Scientist: The target is a Knr4/Smi1-like domain-containing protein from Actinomycetes: MAQQILPPSESWRLIDAWLATHVASDFALLNPPATPDEIRHAERILGARLPDDLAESLRCHNGVSAWTTILPEQSPLTVSGIVDQWQTCMDVAAENEGLTPRPWEEEPWWHRLWIPWAESADGAAQVIDQRPGSDTGRLGWAGHSGGGDFTDSWPDLASLLHAVAKALHVGGDVRGLHPYLTATGGMWWDEEGCGELHGHPLRSAPIGLPQPPANEDHHRVDTNHPTAPPSHKHFRSL

The starting design is an 81-residue minibinder: MKKRKVKKFKNFAKRRGYDKDPEELIRLLLIFVAGVVTGIERRDAAYVMKKYSKKAYEFLRKKYPNEEVKEEMKEIREALK

Co-folded model of the target and the binder:
Amino acid sequence: MAQQILPPSESWRLIDAWLATHVASDFALLNPPATPDEIRHAERILGARLPDDLAESLRCHNGVSAWTTILPEQSPLTVSGIVDQWQTCMDVAAENEGLTPRPWEEEPWWHRLWIPWAESADGAAQVIDQRPGSDTGRLGWAGHSGGGDFTDSWPDLASLLHAVAKALHVGGDVRGLHPYLTATGGMWWDEEGCGELHGHPLRSAPIGLPQPPANEDHHRVDTNHPTAPPSHKHFRSL
Amino acid sequence: MKKRKVKKFKNFAKRRGYDKDPEELIRLLLIFVAGVVTGIERRDAAYVMKKYSKKAYEFLRKKYPNEEVKEEMKEIREALK
Repeated sequence: MAQQILPPSESWRLIDAWLATHVASDFALLNPPATPDEIRHAERILGARLPDDLAESLRCHNGVSAWTTILPEQSPLTVSGIVDQWQTCMDVAAENEGLTPRPWEEEPWWHRLWIPWAESADGAAQVIDQRPGSDTGRLGWAGHSGGGDFTDSWPDLASLLHAVAKALHVGGDVRGLHPYLTATGGMWWDEEGCGELHGHPLRSAPIGLPQPPANEDHHRVDTNHPTAPPSHKHFRSL
Repeated sequence: MKKRKVKKFKNFAKRRGYDKDPEELIRLLLIFVAGVVTGIERRDAAYVMKKYSKKAYEFLRKKYPNEEVKEEMKEIREALK
């Protein structure tokens, strides 16, 4: 039976609760929701609506205030960052034949219907492909050089956010990446069994949230219940 | 002359909260150029982003092609004046 993908707002609610509990300093880097006016303004400049799941995500958090590793591999852009990245890449592509695929490439360097949603540490864009077709909504990489790369893409942003929420609350990985806590109390994503980041210890991230308060003598509950998700209370001031 | 890289770098620096601190700008330029020339691994990027130091610069220079990185940094720095 296939598991239903949560909408971005529900995935962010779960992610927020986990971050606020376990890595409050990284949680503080998530901006407040984008306003509807900010989103409409961006859509006017882009000449297109934002993907529905991106717009819903931005209404949870307008990107981040500083580059983060809260999500695996990508750091979400603000609405203004989305517009700036899109406009810059459109201008650059137009000046350098970047809107046309090379003969040996399937994808151009940039496309007007690629909506940037995040960026890597080196400033390369992660995009949502809004070209009409069966693959509309897929995530991709718009590297600094060469054509866009949609190989093994996520089918949409909602699926990526759901996978992150699931890994944090239930356990498992996001395409081979597992969550860790850094020595400074931040969050990191890496392969299974990773013990350090540049010589600093990494600890496996706690799964789920602390249990409800132990103030429940009113009802006795039978012992025949599953033990998922496991949780440990951790108070960290960093 | 790679004018497109200068425009992309200016926009990248703006998004990262660029200020007029020359040391911060050099750090951002190094990360950007390493990404342009060879791609920078996520673990290495996190290290440099968390620390600005001569050690971080020397680490990237040794691990990534240093001749191409030097040329690209020089070109972008001259275009930025």

Where does it sit?

Colleague: Its first helix lies along the target's Asp84 to Asn96 and reaches Glu119 to Gly123. Its second meets target Asp122 and His144, and its third faces Trp67, Glu73 and the stretch from Trp188 to His198. All structures here, and all verdicts on binding, are computed rather than measured.

Scientist: Is complex formation favoured by changing the binder's Lys14 to Leu, Arg16 to Phe, Ile31 to Val and Tyr47 to Phe?

Colleague: It is predicted to be disfavoured, so the start remains the running best. Lys14 and Arg16 pair with target Asp84 and Glu119, while Ile31 and Tyr47 rest against target Asp122 and His198. Removing two salt bridges may hurt, but the variant has no reliable pose to check.

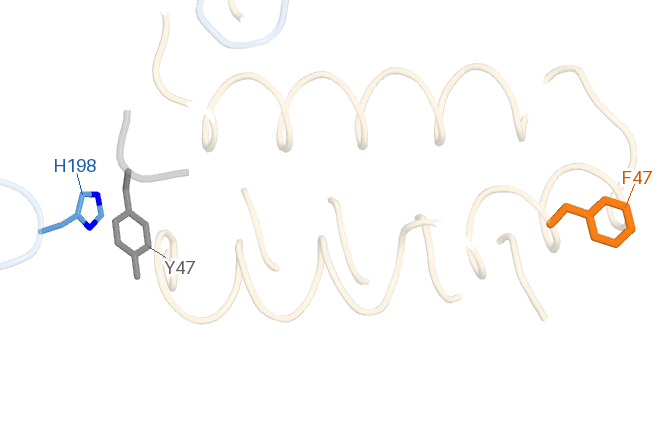
Tyr47 to Phe near target His198, overlaid on the earlier pose, with the old side chain gray, the new orange and target residues blue. These views use one predicted model apiece and draw its polar contacts as dashes; the text counts only contacts that most of the models share.

Scientist: Say we change Ala46 to Lys and Lys50 to Asn. Gain, loss or no real change?

Colleague: A predicted loss, and neither is kept. In the starting design, third-helix Ala46 touches target Trp188, and Lys50, in the following loop, has no lasting partner. The variant's placement is uncertain, and the contacts don't explain why.

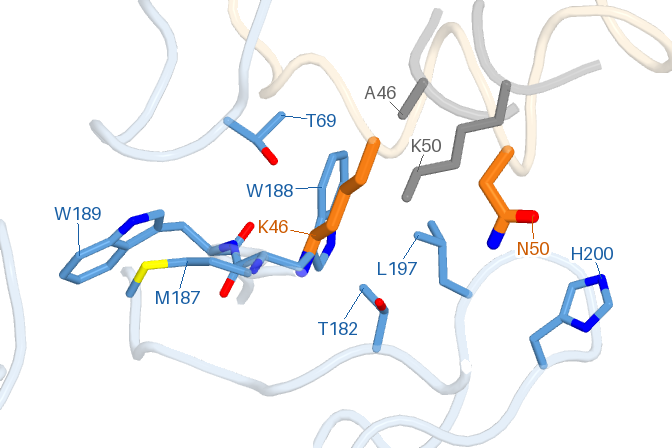
Ala46 to Lys and Lys50 to Asn, overlaid on the earlier pose near target Thr69, Met187 and Trp188.

Scientist: Do Arg4 to Phe, Ile26 to Asp, Phe32 to Tyr and Ala46 to Lys make a better binder?

Colleague: Yes, by prediction, and all four enter the running best. Lys46 lies against target Trp67 and Trp188, pairs with Glu73 and hydrogen-bonds to the backbone of Pro72 and Trp189. Its long, charged side chain seems suited to this aromatic, acidic patch. Phe4 trades arginine's hold on target Asn96 for packing on Trp109, keeping Val92. Tyr32 still meets target His144, and binder position 26 stays off the interface. No single change can claim the gain.

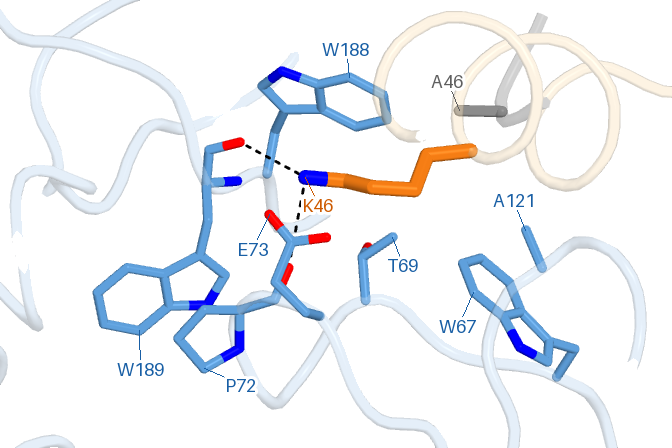
Ala46 to Lys among target Trp67, Pro72, Glu73, Trp188 and Trp189.

Scientist: Against the running best, does binding improve with Arg15 to Lys, Ala45 to Arg, Met49 to Leu and Lys51 to Met?

Colleague: No, predicted binding declines sharply, with no dependable pose. First-helix Arg15 bonds to target Gln85 and Glu119, which a shorter lysine might not span. Ala45 grazes target Ala121, where arginine could be crowded. Met49 covers target Trp67 and Ala121, and Lys51 has no steady contact. The cause stays open.

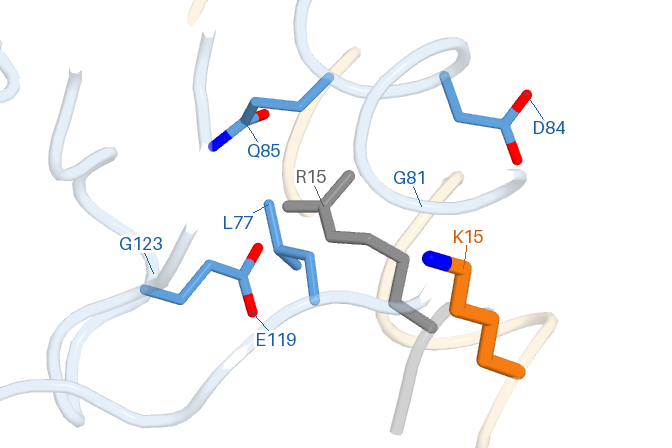
Arg15 to Lys, overlaid on the earlier pose near target Asp84, Gln85 and Glu119.

Scientist: What is the impact of Asn11 to Tyr and Phe59 to Gly on binding strength?

Colleague: Predicted strength decreases. Tyr11 gives up a hydrogen bond to target Thr88, though it packs along Asp84, Gln85 and Thr88 and bonds to Gln85's backbone. Gly59 loses phenylalanine's contact with target His198 and may loosen the binder's fourth helix.

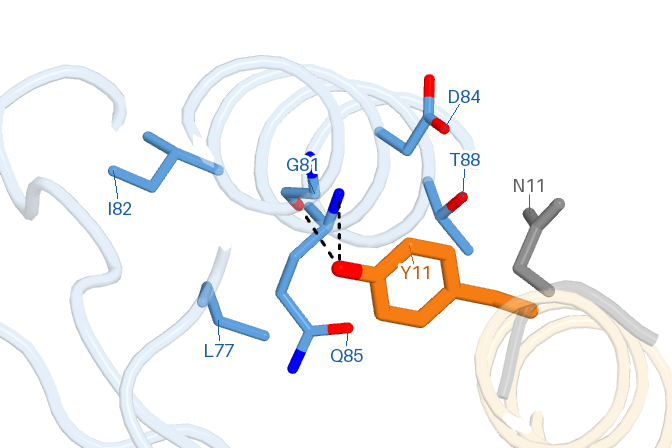
Asn11 to Tyr beside target Asp84, Gln85 and Thr88.

Scientist: Are Asn11 to Ser and Lys50 to Asn tolerated without loss of affinity?

Colleague: Yes, predicted affinity even improves, and both are carried forward. The small serine hydrogen-bonds to target Asp84 as well as Thr88. Asn50 drops the contacts Lys50 has in this background, with target Asp26, Thr69, Met187 and Trp188, while binder Arg42 gains Trp188, Trp189 and Asp190. Lys46 and Asn50, which lose together in round two, now coexist, so their surroundings apparently matter.

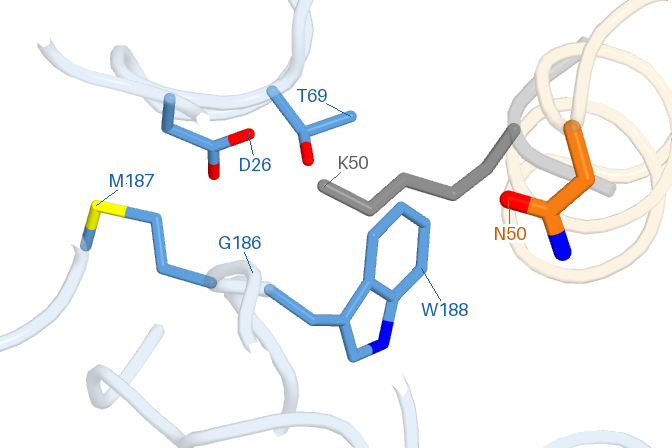
Lys50 to Asn near target Asp26, Thr69, Met187 and Trp188.

Scientist: Do Lys2 to Asn and Arg42 to Ile favour or disfavour the complex?

Colleague: They are predicted to disfavour it. Position 2 has no steady target contact either way. Third-helix Arg42 forms salt bridges with target Glu73 and Asp190 and bonds to Trp189's backbone, whereas isoleucine only brushes Trp67 and Trp188. Losing that charge is the likelier cause.

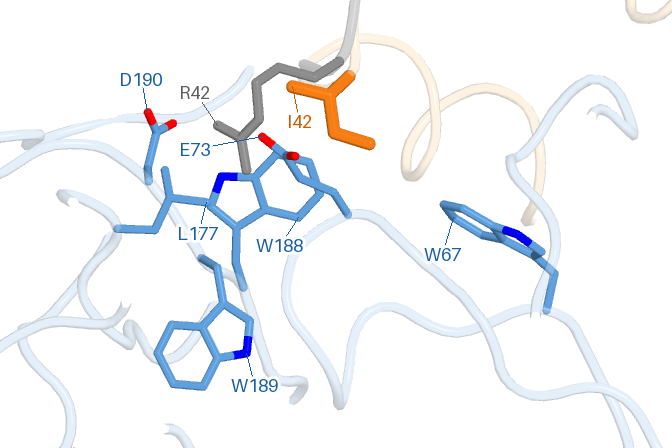
Arg42 to Ile near target Glu73, Trp188 and Asp190.

Scientist: Suppose we make Phe12 to His and Arg42 to Ala. Does binding gain, lose or hold?

Colleague: A large computed loss, without a trustworthy pose. Alanine cannot make Arg42's salt bridges. First-helix Phe12 lies over target Asp122 and Gly123, and the more polar histidine may cover that exposed backbone less well.

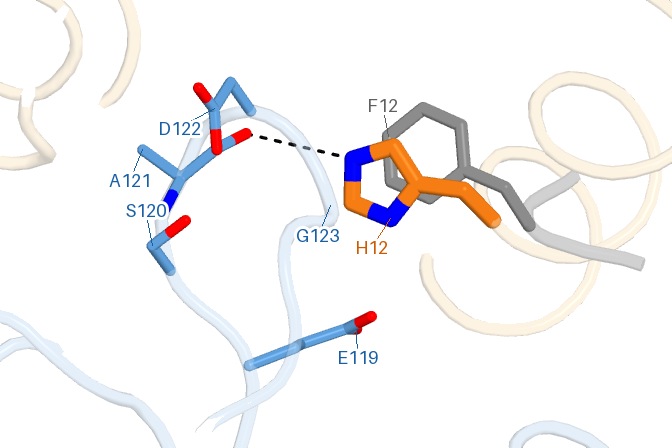
Phe12 to His beside target Asp122 and Gly123.

Scientist: Is it a better binder with Phe12 to Arg and Val36 to Met?

Colleague: No, a far worse one is predicted, and no pose is convincing. Arginine puts a charge where Phe12's ring sits, and the nearby target acids apparently don't rescue the pair. Second-helix Val36 touches target His144, where methionine may be too long.

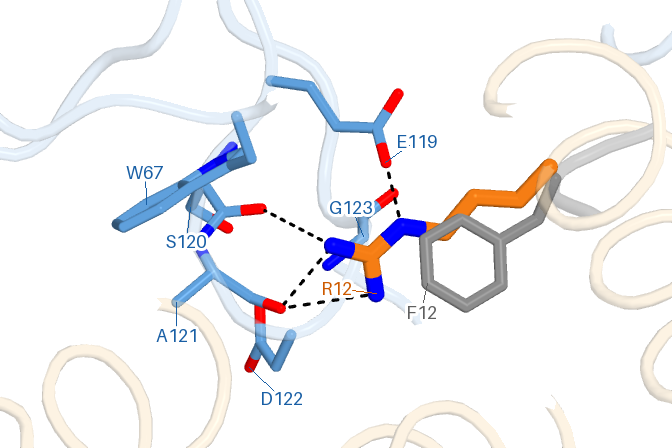
Phe12 to Arg near target Glu119, Asp122 and Gly123.

Scientist: Does a version with Lys7 to His, Arg16 to Asp, Val36 to Phe and Arg43 to Asn improve on the running best?

Colleague: No, modelled binding falls steeply, and its placement is unresolved. The changes remove positive charges paired with target acids: Lys7 with Glu95, Arg16 with Glu119, and Arg43 with Asp190 and Glu196. Asp16 could also repel Glu119, and Phe36 could crowd target His144.

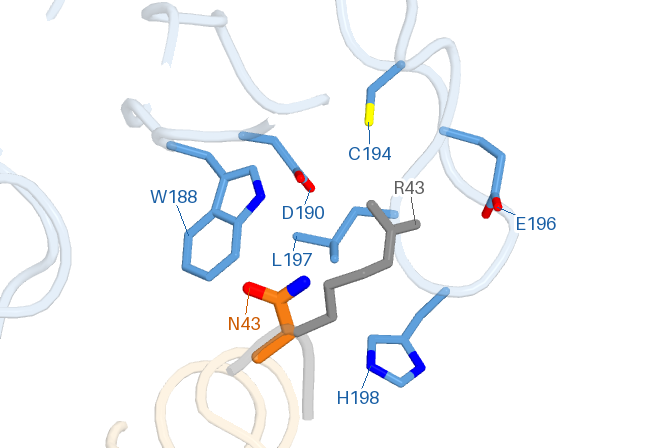
Arg43 to Asn, overlaid on the earlier pose near target Asp190, Glu196 and His198.

Scientist: How do Tyr32 to Leu and Phe59 to Ser affect binding strength?

Colleague: Predicted strength drops greatly, and the binder sits differently. Leu32 still reaches target His144 and adds Asp122, while Ser59 loses a glancing contact with target His198. Such small differences explain little, so the rings may help hold the binder's shape.

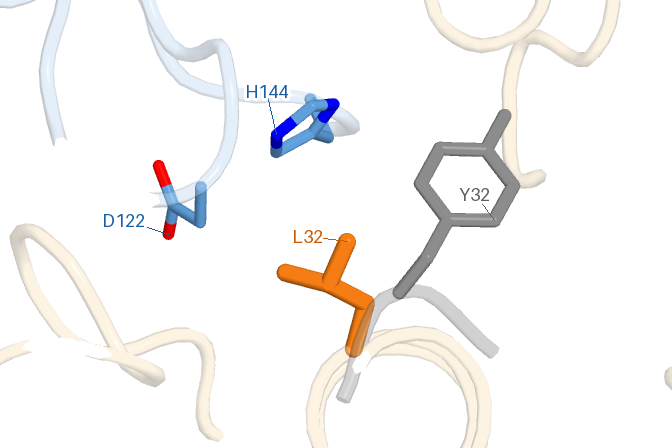
Tyr32 to Leu near target Asp122 and His144, with the old binder laid onto the new pose.

Scientist: Can it take Arg16 to Glu and Lys46 to Ile without losing affinity?

Colleague: No, much predicted affinity is lost, and the pose is uncertain. Glu16 would put an acid beside target Glu119, and isoleucine cannot make Lys46's current hydrogen bond to target Thr69. Either could contribute.

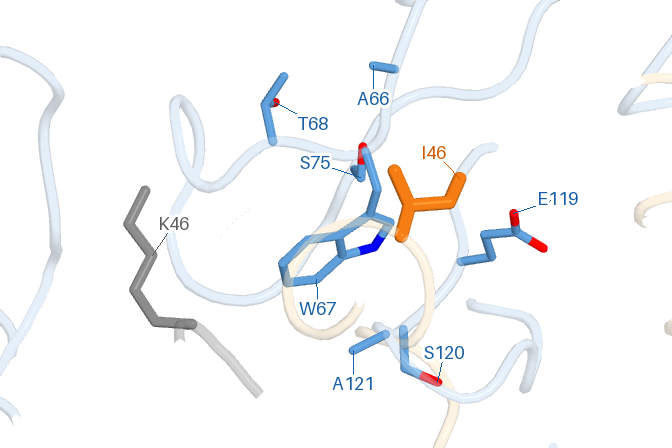
Lys46 to Ile, overlaid on the earlier pose near target Trp67, Glu119 and Ala121.

Scientist: Is complex formation favoured or disfavoured by Phe12 to Leu and Arg43 to Lys?

Colleague: Neither, by prediction, so the running best stands. Leu12 still covers target Gly123, though not Asp122. Lys43 keeps target Trp188 and a backbone bond to His198 but loses the salt bridges to Asp190 and Glu196. Those seem dispensable here, perhaps because the charge remains.

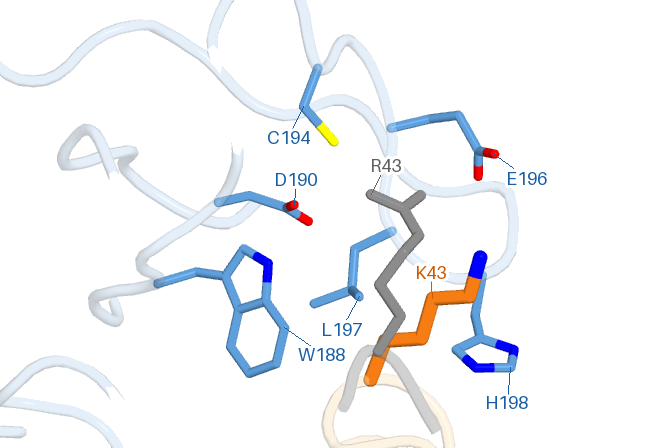
Arg43 to Lys near target Trp188, Asp190, Glu196 and His198.

Scientist: Say we build in Phe12 to Gln and Phe59 to Ser. Gain, loss or no real change?

Colleague: A large predicted loss. Gln12 touches target Gly123 just as leucine does, but is polar. Ser59 again leaves target His198, and binder Lys7 loses its salt bridge to Glu95. Ser59 also appears in round eleven's large loss, so glutamine cannot be blamed alone.

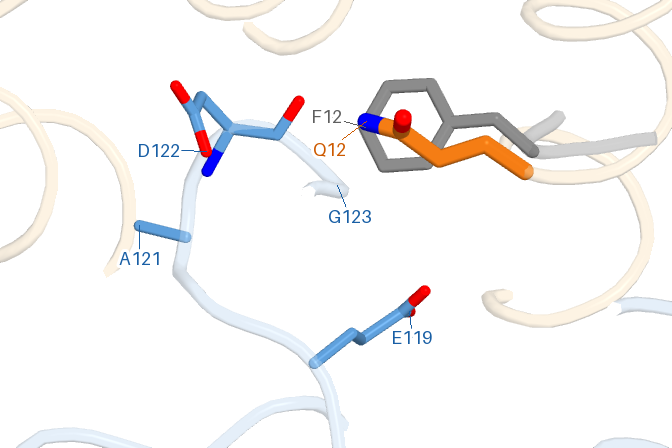
Phe12 to Gln beside target Asp122 and Gly123.

Scientist: Do Lys8 to Leu and Arg16 to Gln make this a better binder?

Colleague: Yes, the prediction improves, and both are kept. Leu8 gives up a hydrogen bond to target His144 and packs against Val92 as well as Trp109, a good match for a nonpolar side chain. Gln16 replaces arginine's salt bridge and its contacts with target Trp67, Ser120 and Ala121 with a hydrogen bond to Glu119. Position 16 evidently need not be positive, though the gain may come from Leu8.

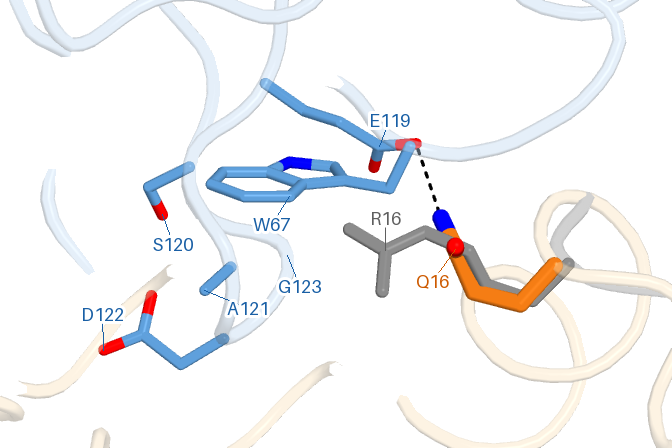
Arg16 to Gln near target Trp67, Glu119 and Ala121.

Scientist: Which design is best overall?

Colleague: That one, predicted to bind far better than the start, with a confidently modelled interface: MKKFKVKLFKSFAKRQGYDKDPEELDRLLLIYVAGVVTGIERRDAKYVMNKYSKKAYEFLRKKYPNEEVKEEMKEIREALK

It carries Phe4, Leu8, Ser11, Gln16, Asp26, Tyr32, Lys46 and Asn50.

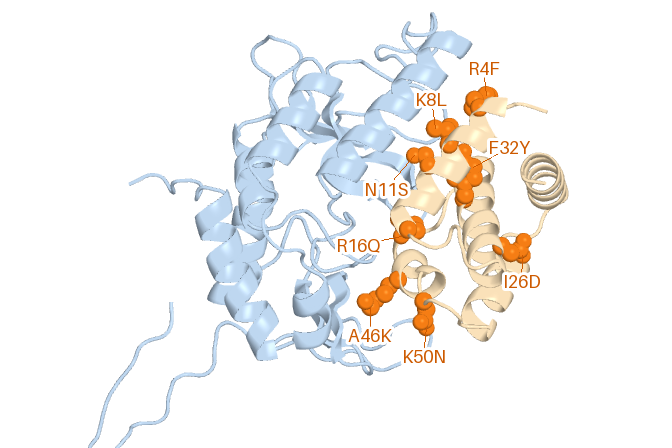
The final complex, target pale blue and binder pale orange, with side chains that differ from the start as orange spheres.

Scientist: So what does this target want?

Colleague: On the binder's first helix, the predictions favour nonpolar side chains at 4 and 8 by target Val92 and Trp109, and Phe or Leu at 12 over Gly123. They favour a small hydrogen-bonding residue at 11, Arg15 facing target Asp84 and Glu119, and a donor such as Gln at 16. On the third helix, they favour Arg42 between target Glu73 and Asp190, a positive residue at 43, and Lys46 along Trp188. Aromatic rings at binder 32 and 59 and the compact Val36 look worth keeping.

Since the changes come in groups, the cautions are inferences: avoid polar residues at 12, acids or Phe at 16, larger residues at 36, small ones at 59, and removing the third helix's positive charges.